Scientist: What kind of surface does this minibinder cover on FagA, a protein from Sphaerotilaceae?

Colleague: A mostly helical one, where a tryptophan, a methionine, cysteines and leucines offer nonpolar surface among charged side chains. The structures here are predictions, and every binding outcome is inferred from them, not measured.

Scientist: The target sequence, possibly one domain of the protein, is: MAVDGGCAAADHPGVECLRWMALKITCGLAPDEPALLRRHQLALEQLVDAGILAAIPAQEQALRLLYGAAHNTLLPWHWRCACLDQLNRPLAALHRLADAQGDAALVARLQRFHWRLSRSPLQE

The starting binder, with 64 residues and three helices, is: MSKKEMKKIFLKELKKHKKELKKKAKSGILKELYEEAVKFVDKLKKDGKKNWDAYEPFFKFAFQ

Computed backbone of the complex, before any changes:
Amino acid sequence: MAVDGGCAAADHPGVECLRWMALKITCGLAPDEPALLRRHQLALEQLVDAGILAAIPAQEQALRLLYGAAHNTLLPWHWRCACLDQLNRPLAALHRLADAQGDAALVARLQRFHWRLSRSPLQE
Amino acid sequence: MSKKEMKKIFLKELKKHKKELKKKAKSGILKELYEEAVKFVDKLKKDGKKNWDAYEPFFKFAFQ
Repeated sequence: MAVDGGCAAADHPGVECLRWMALKITCGLAPDEPALLRRHQLALEQLVDAGILAAIPAQEQALRLLYGAAHNTLLPWHWRCACLDQLNRPLAALHRLADAQGDAALVARLQRFHWRLSRSPLQE
Repeated sequence: MSKKEMKKIFLKELKKHKKELKKKAKSGILKELYEEAVKFVDKLKKDGKKNWDAYEPFFKFAFQ
């Protein structure tokens, strides 16, 4: 998984720890620890609150990593289902950001993503 | 949990998962992805050992 961000931000200790959690998610290294998904989201939001990560790019990165893990047939089924369930957290955050900023392009991207989810059910 | 104990957990976790990533890379499927992940684990281990005081709060938050 690649982290989108500036060179200095990528070397920040918190960002490195976030990237480690993201790798555990996408590589399925802790498939019996669903709390990892919640901790990843909380850590991401703390870094946004501290001004280290930009809110919309960080939440969209979370969408991509969770969606990718959910649809990766090499990962255990129960983990894939947990990742799919977790999508609601970054989605809710992005909807709040889109409303707060009046970001029509983000709204359109979110509508297309919801449509894709409805037409792409997980297959074991 | 003391700072020393948390550092031991950090290093043990990285060692354990590095072994898993190498095993996944040997399977050949997505080999490049797993090899890049191994490189990142090595970087994180080095950076965390060099300046554990800066890393410990983030690791403690993430793994409690």

The first step changes binder Glu13 to Arg and Phe40 to Asp. What happens?

Colleague: Predicted affinity decreases sharply, and the binder has no reliable placement. Glu13, in helix 1, forms a salt bridge with target Lys24, while Phe40, in helix 2, lies across target Glu16, Arg19, Trp20 and Leu23. Arg could repel Lys24, and Asp would replace a broad ring with a negative charge near Glu16. Either could be responsible, and the start remains the working design.

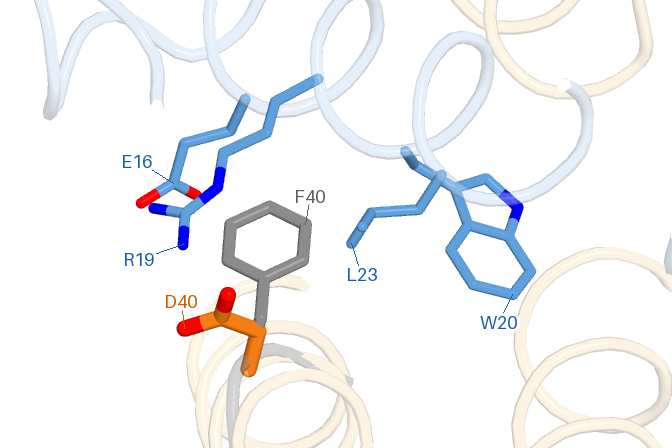
Binder Phe40 to Asp, overlaid on the earlier pose, with the old side chain gray, the new one orange, and target Glu16, Arg19, Trp20 and Leu23 blue. Only one of the repeated predictions is pictured each time, with dashes for its possible hydrogen bonds; only those that persist from model to model count as bonds in the text.

Scientist: What about binder Tyr34 to Val, in helix 2?

Colleague: The modelled interaction gets much weaker, so Tyr stays. Its ring rests against target Cys27, whereas Val makes no consistent contact, probably because it is too short. Contacts also shift as far away as helix 3.

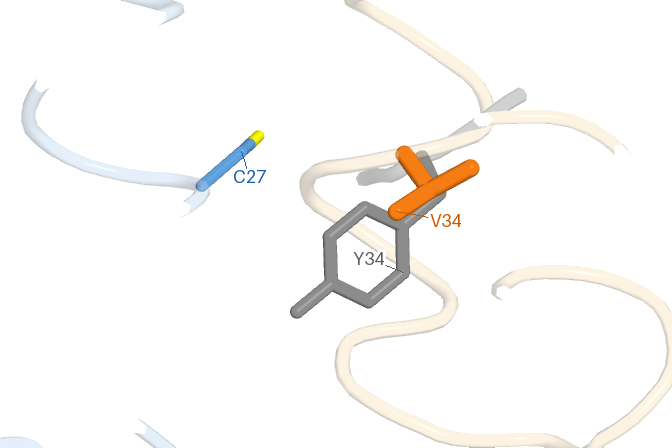
Binder Tyr34 to Val beside target Cys27.

Scientist: And binder Leu44 to Pro with Tyr55 to Lys?

Colleague: The pair is predicted to impair binding severely and is dropped. Leu44, in helix 2, touches target Trp20. Tyr55, in helix 3, lies against target Pro13 and hydrogen-bonds to Glu16. The variant's placement is uncertain, but proline may disrupt the helix, and Lys lacks the flat packing face of Tyr.

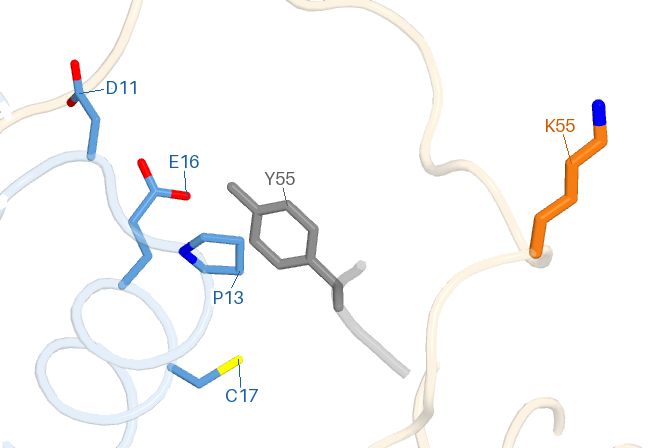
Binder Tyr55 to Lys, overlaid on the earlier pose, near target Asp11, Pro13, Glu16 and Cys17.

Scientist: How does binder Glu20 to Gly fare?

Colleague: The modelled interface deteriorates greatly, so Glu remains. It only grazes target Leu29, and losing so little contact doesn't explain the result. The flexibility of glycine may destabilize helix 1.

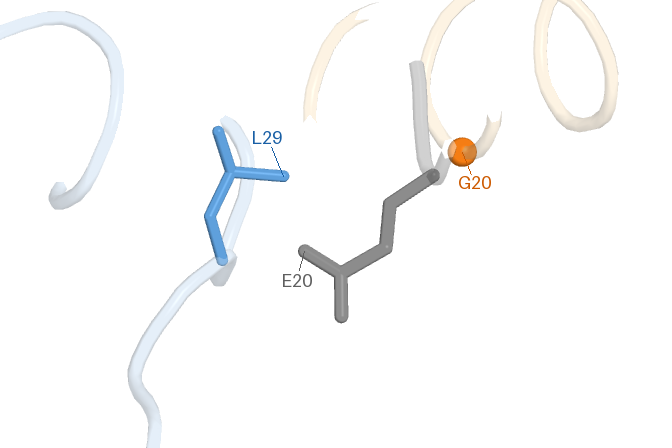
Binder Glu20 to Gly near target Leu29.

Scientist: What does binder Phe61 to Tyr do in helix 3?

Colleague: Predicted affinity increases, and this becomes the working design. The ring keeps its contacts with target Leu42, Ala43 and Gln46 and adds Met21. Tyr also hydrogen-bonds to target Gln46 and has a backbone hydrogen bond with Arg39. A hydroxyl-bearing ring seems to suit this partly polar patch. Elsewhere, binder Ala54 meets target Pro13, and binder Ala62 gains a backbone hydrogen bond with target Lys24.

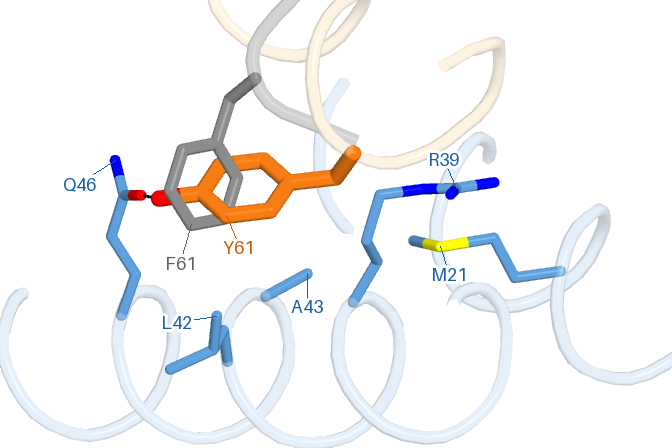
Binder Phe61 to Tyr among target Met21, Arg39, Leu42, Ala43 and Gln46.

Scientist: Next come binder Leu30 to Gln and Gln64 to Asn, both in loops. What follows?

Colleague: Predicted affinity is about the same, and neither is kept. Gln30 preserves the contact with target Leu74 and adds a hydrogen bond to Asn72, while Asn64, like Gln, only brushes target Arg39. The salt bridge from binder Glu13 to target Lys24 disappears, so gains and losses may cancel.

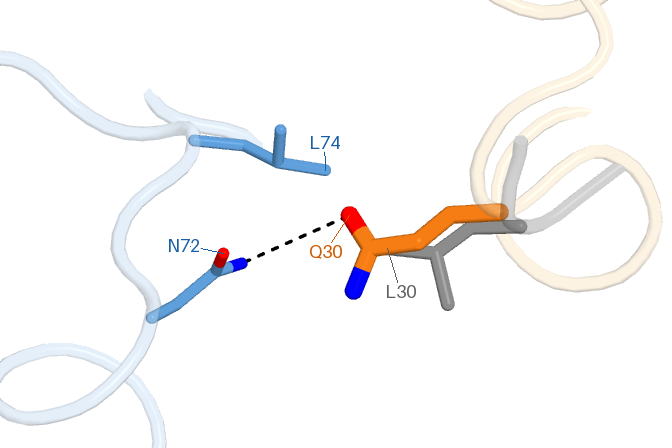
Binder Leu30 to Gln beside target Asn72 and Leu74.

Scientist: What about binder Leu21 to Val with Asp47 to His?

Colleague: The modelled interaction gets far weaker, and both are discarded. Leu21, in helix 1, spans target Cys27 and Leu29, but Val reaches only Leu29. In helix 2, His47 replaces a charge repulsion with a hydrogen bond to target Glu16, which looks helpful. Binder Glu13 again loses its salt bridge. I suspect the shorter Val, though this step doesn't isolate it.

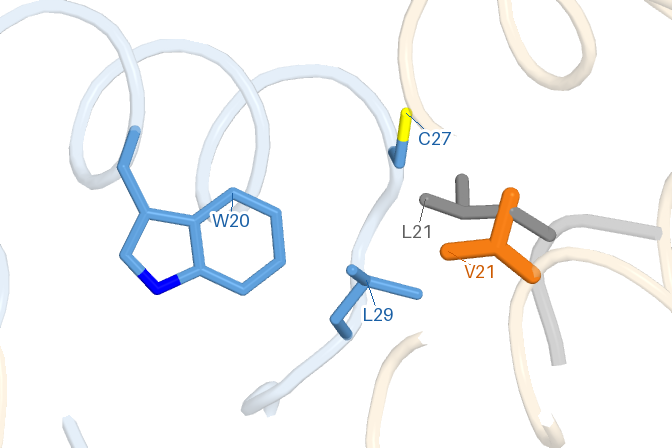
Binder Leu21 to Val near target Trp20, Cys27 and Leu29.

Scientist: And binder Leu21 to Gln alone?

Colleague: Predicted affinity decreases steeply, with no trustworthy arrangement of the complex. Gln has length but is polar, so the patch at target Cys27 and Leu29 appears to need both reach and nonpolar character. Leu stays.

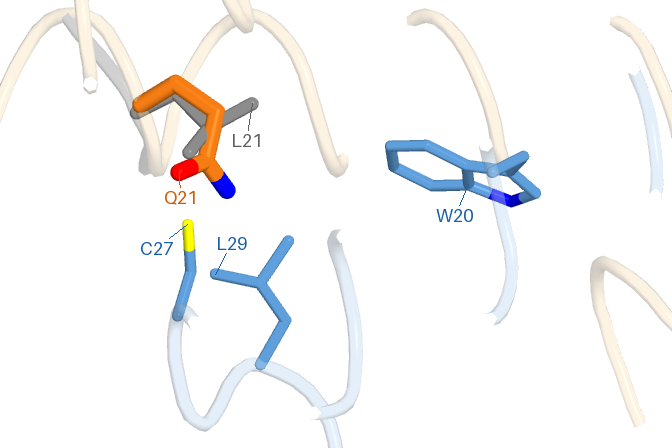
Binder Leu21 to Gln, overlaid on the earlier pose, near target Trp20, Cys27 and Leu29.

Scientist: Suppose we change binder Glu13 to Val and Phe58 to Tyr?

Colleague: That is predicted to impair binding, so neither carries forward. Val gives up the salt bridge to target Lys24 and only skims Trp20. In helix 3, Tyr58 covers target His12, Pro13, Gly14 and Cys17 as Phe does. The cost could come from the lost charge, Val's poor fit to helices or the added hydroxyl.

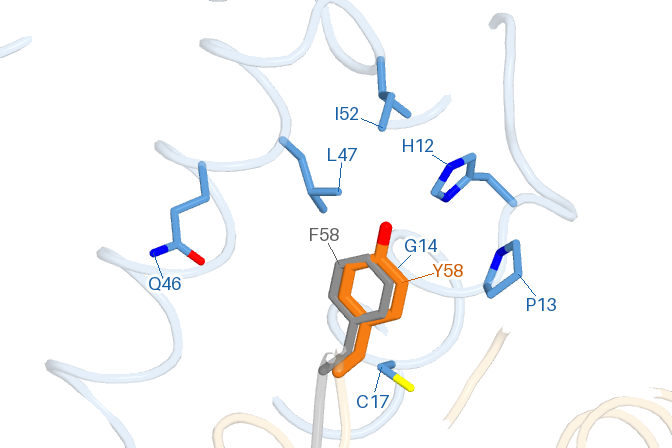
Binder Phe58 to Tyr with target residues including His12, Pro13, Gly14 and Cys17.

Scientist: How about binder Glu13 to Asp with Ala62 to Leu?

Colleague: The modelled interface improves, and both enter the working design. Asp13 keeps the salt bridge with target Lys24 and adds a hydrogen bond to Trp20. Leu62, in helix 3, touches target Cys17 and Met21 as Ala does, perhaps filling the space better, and its backbone hydrogen bond moves from target Lys24 to Arg39. Binder Leu44 and Tyr55 gain packing, while Tyr61 loses its hydrogen bond to target Gln46 and binder Phe63 leaves target Trp20. Neither mutation can take the credit alone.

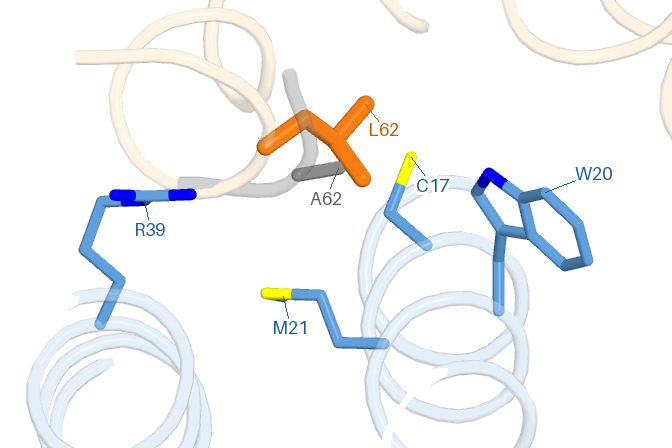
Binder Ala62 to Leu among target Cys17, Trp20, Met21 and Arg39.

Scientist: What comes of binder Leu62 to Phe?

Colleague: The modelled interaction gets weaker, so Leu is retained. Phe additionally reaches target Gly14, Ala43 and Leu47, but binder Phe58 loses target Leu47, binder Tyr61 loses target Leu42, and binder Leu44 loses target Glu16. The bigger ring probably gains its contacts by displacing its neighbors.

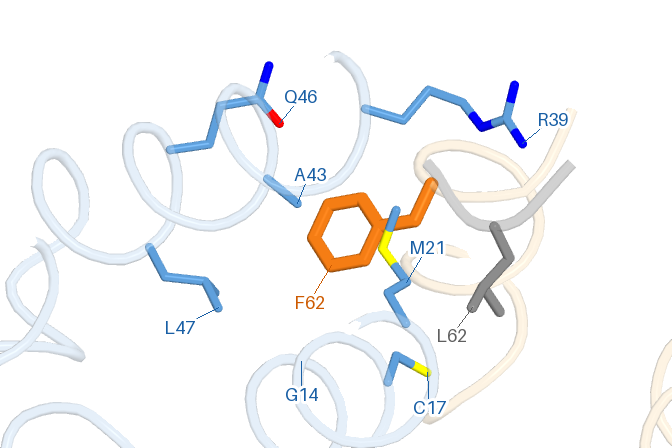
Binder Leu62 to Phe with target residues including Gly14, Cys17, Met21, Ala43 and Leu47.

Scientist: And binder Ala37 to Pro?

Colleague: A large decrease in predicted affinity rules it out. Ala37 sits within helix 2 against target Leu23, and the variant cannot be placed with confidence. Proline lacks the backbone hydrogen that a helix needs, so it likely distorts this stretch.

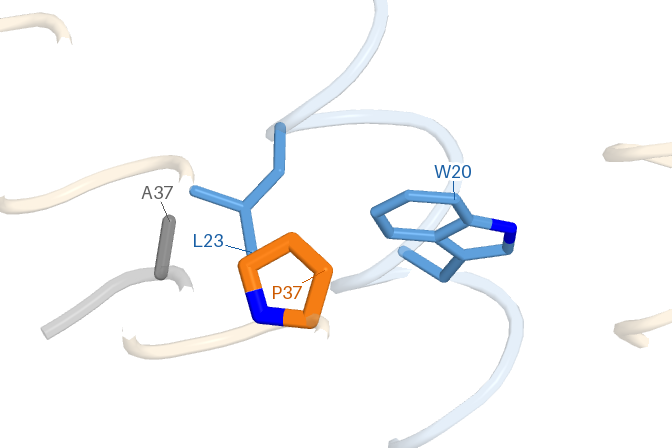
Binder Ala37 to Pro, overlaid on the earlier pose, beside target Trp20 and Leu23.

Scientist: The next step pairs binder Phe40 to Glu with Tyr55 to Arg. What is the result?

Colleague: The modelled interface deteriorates badly, leaving the binder's position uncertain, and both rings stay. Phe40 covers target Glu16, Arg19, Trp20 and Leu23, and Tyr55 covers target Pro13, Glu16 and Cys17. Although opposite charges are available nearby, flexible charged side chains probably cannot replace that packing.

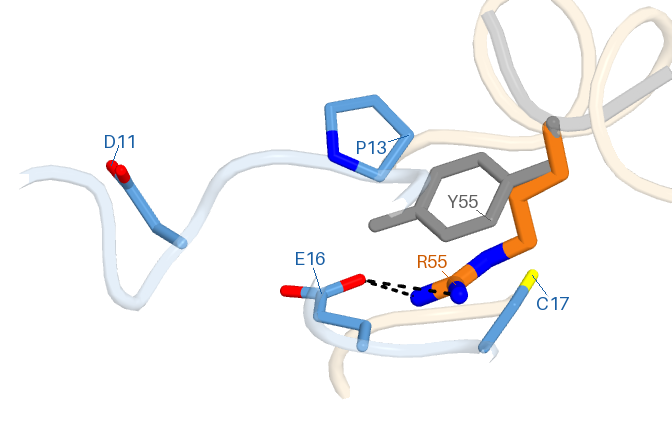
Binder Tyr55 to Arg near target Asp11, Pro13, Glu16 and Cys17.

Scientist: What about binder Asp13 to Pro with Phe58 to Lys?

Colleague: They are predicted to impair binding greatly and are set aside. No dependable complex emerges. Pro cannot reproduce Asp's bonds to target Trp20 and Lys24 and may bend helix 1. Lys would put a charge where Phe58 nestles against target His12, Pro13, Gly14, Cys17 and Leu47.

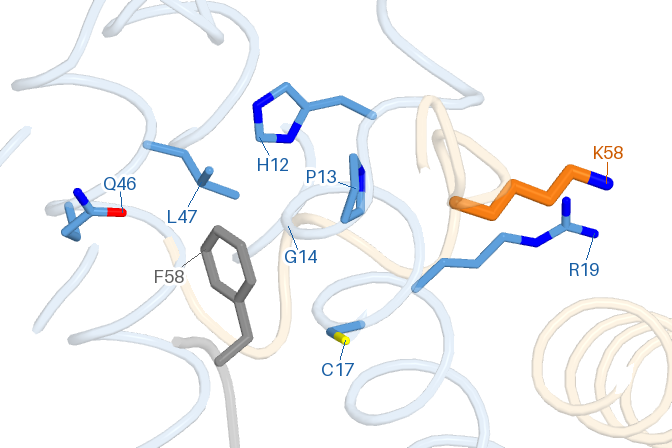
Binder Phe58 to Lys, overlaid on the earlier pose, with target residues including His12, Pro13, Gly14, Cys17 and Leu47.

Scientist: How does binder Glu20 to Gln compare?

Colleague: Predicted affinity is essentially unchanged, so the working design keeps Glu, which by now rests against target Leu29. Gln holds that contact and hydrogen-bonds to the same residue's backbone, and binder Lys24 also meets it. Given the Gly result, helix support may matter more here than charge.

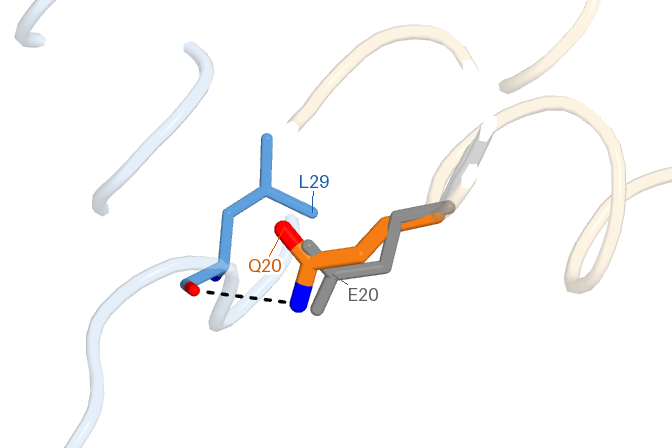
Binder Glu20 to Gln beside target Leu29.

Scientist: And binder Leu14 to Phe, in helix 1?

Colleague: The modelled interaction gets much weaker, with no convincing placement, so Leu remains. It sits against target Trp20, which binder His17, Phe40, Val41 and Leu44 also surround. There may be no room for another ring.

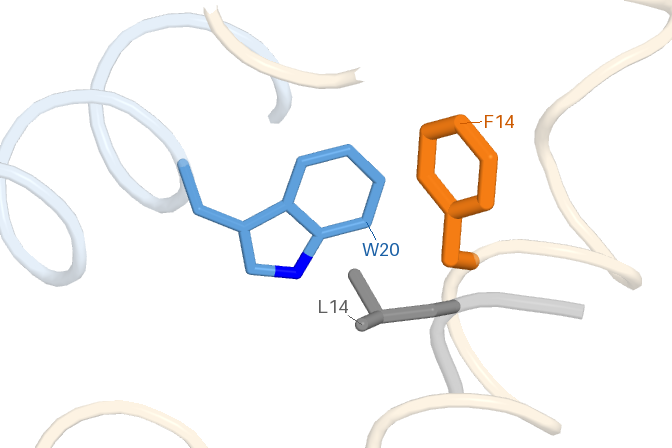
Binder Leu14 to Phe, overlaid on the earlier pose, beside target Trp20.

Scientist: What do binder Leu30 to Phe and Gln64 to Pro do?

Colleague: The modelled interface holds roughly steady, and neither is adopted. Phe30 touches target Leu74 just as Leu does, and Pro64 only grazes target Glu33 and Arg39. Proline is probably tolerated because it ends the chain, outside a helix.

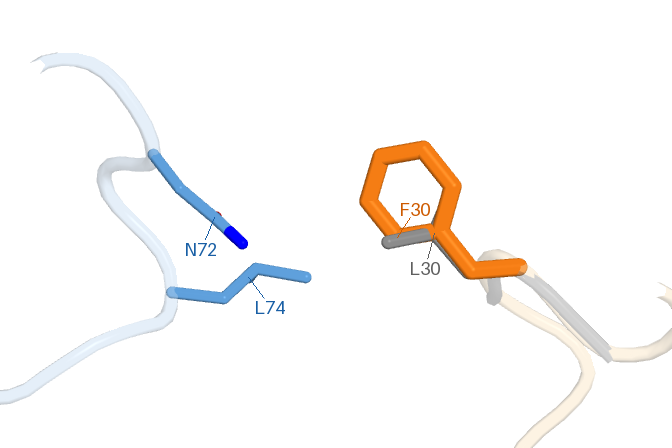
Binder Leu30 to Phe beside target Asn72 and Leu74.

Scientist: Which design comes out best overall?

Colleague: The one carrying Glu13 to Asp, Phe61 to Tyr and Ala62 to Leu. Its predicted affinity is higher than the start's, and its interface is modelled with confidence.

Its sequence is: MSKKEMKKIFLKDLKKHKKELKKKAKSGILKELYEEAVKFVDKLKKDGKKNWDAYEPFFKYLFQ

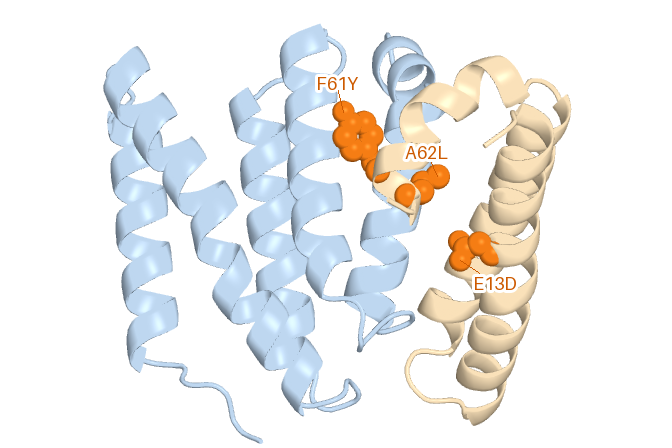
The whole final complex, with the target pale blue, the binder pale orange and the side chains that differ from the start as orange spheres.

Scientist: So what does this target want from a binder?

Colleague: The predictions favor closely fitted nonpolar packing on intact helices. Binder Leu14, His17, Phe40, Val41 and Leu44 surround target Trp20, binder Ala37 meets target Leu23, and binder Leu21 and Tyr34 reach target Cys27. On helix 3, they favor rings at 55 and 58 over target Pro13 and Cys17, Tyr at 61 beside target Gln46, and a medium-sized Leu at 62 against target Met21. Polar contacts complete the interface, with binder Asp13 engaging target Trp20 and Lys24, and binder Lys43 pairing with target Asp11 and Glu16.

They argue against Pro or Gly at the helical positions tried, Val at binder 21 or 34, Gln at 21, and Phe at 14 or 62. Charges at 40, 55 and 58 also look unfavorable, though that evidence, like the gain from Asp13 and Leu62, comes from paired mutations. Binder loop positions 30 and 64 appear tolerant, and an extra hydrogen bond at 20 or 30 brings no clear predicted gain.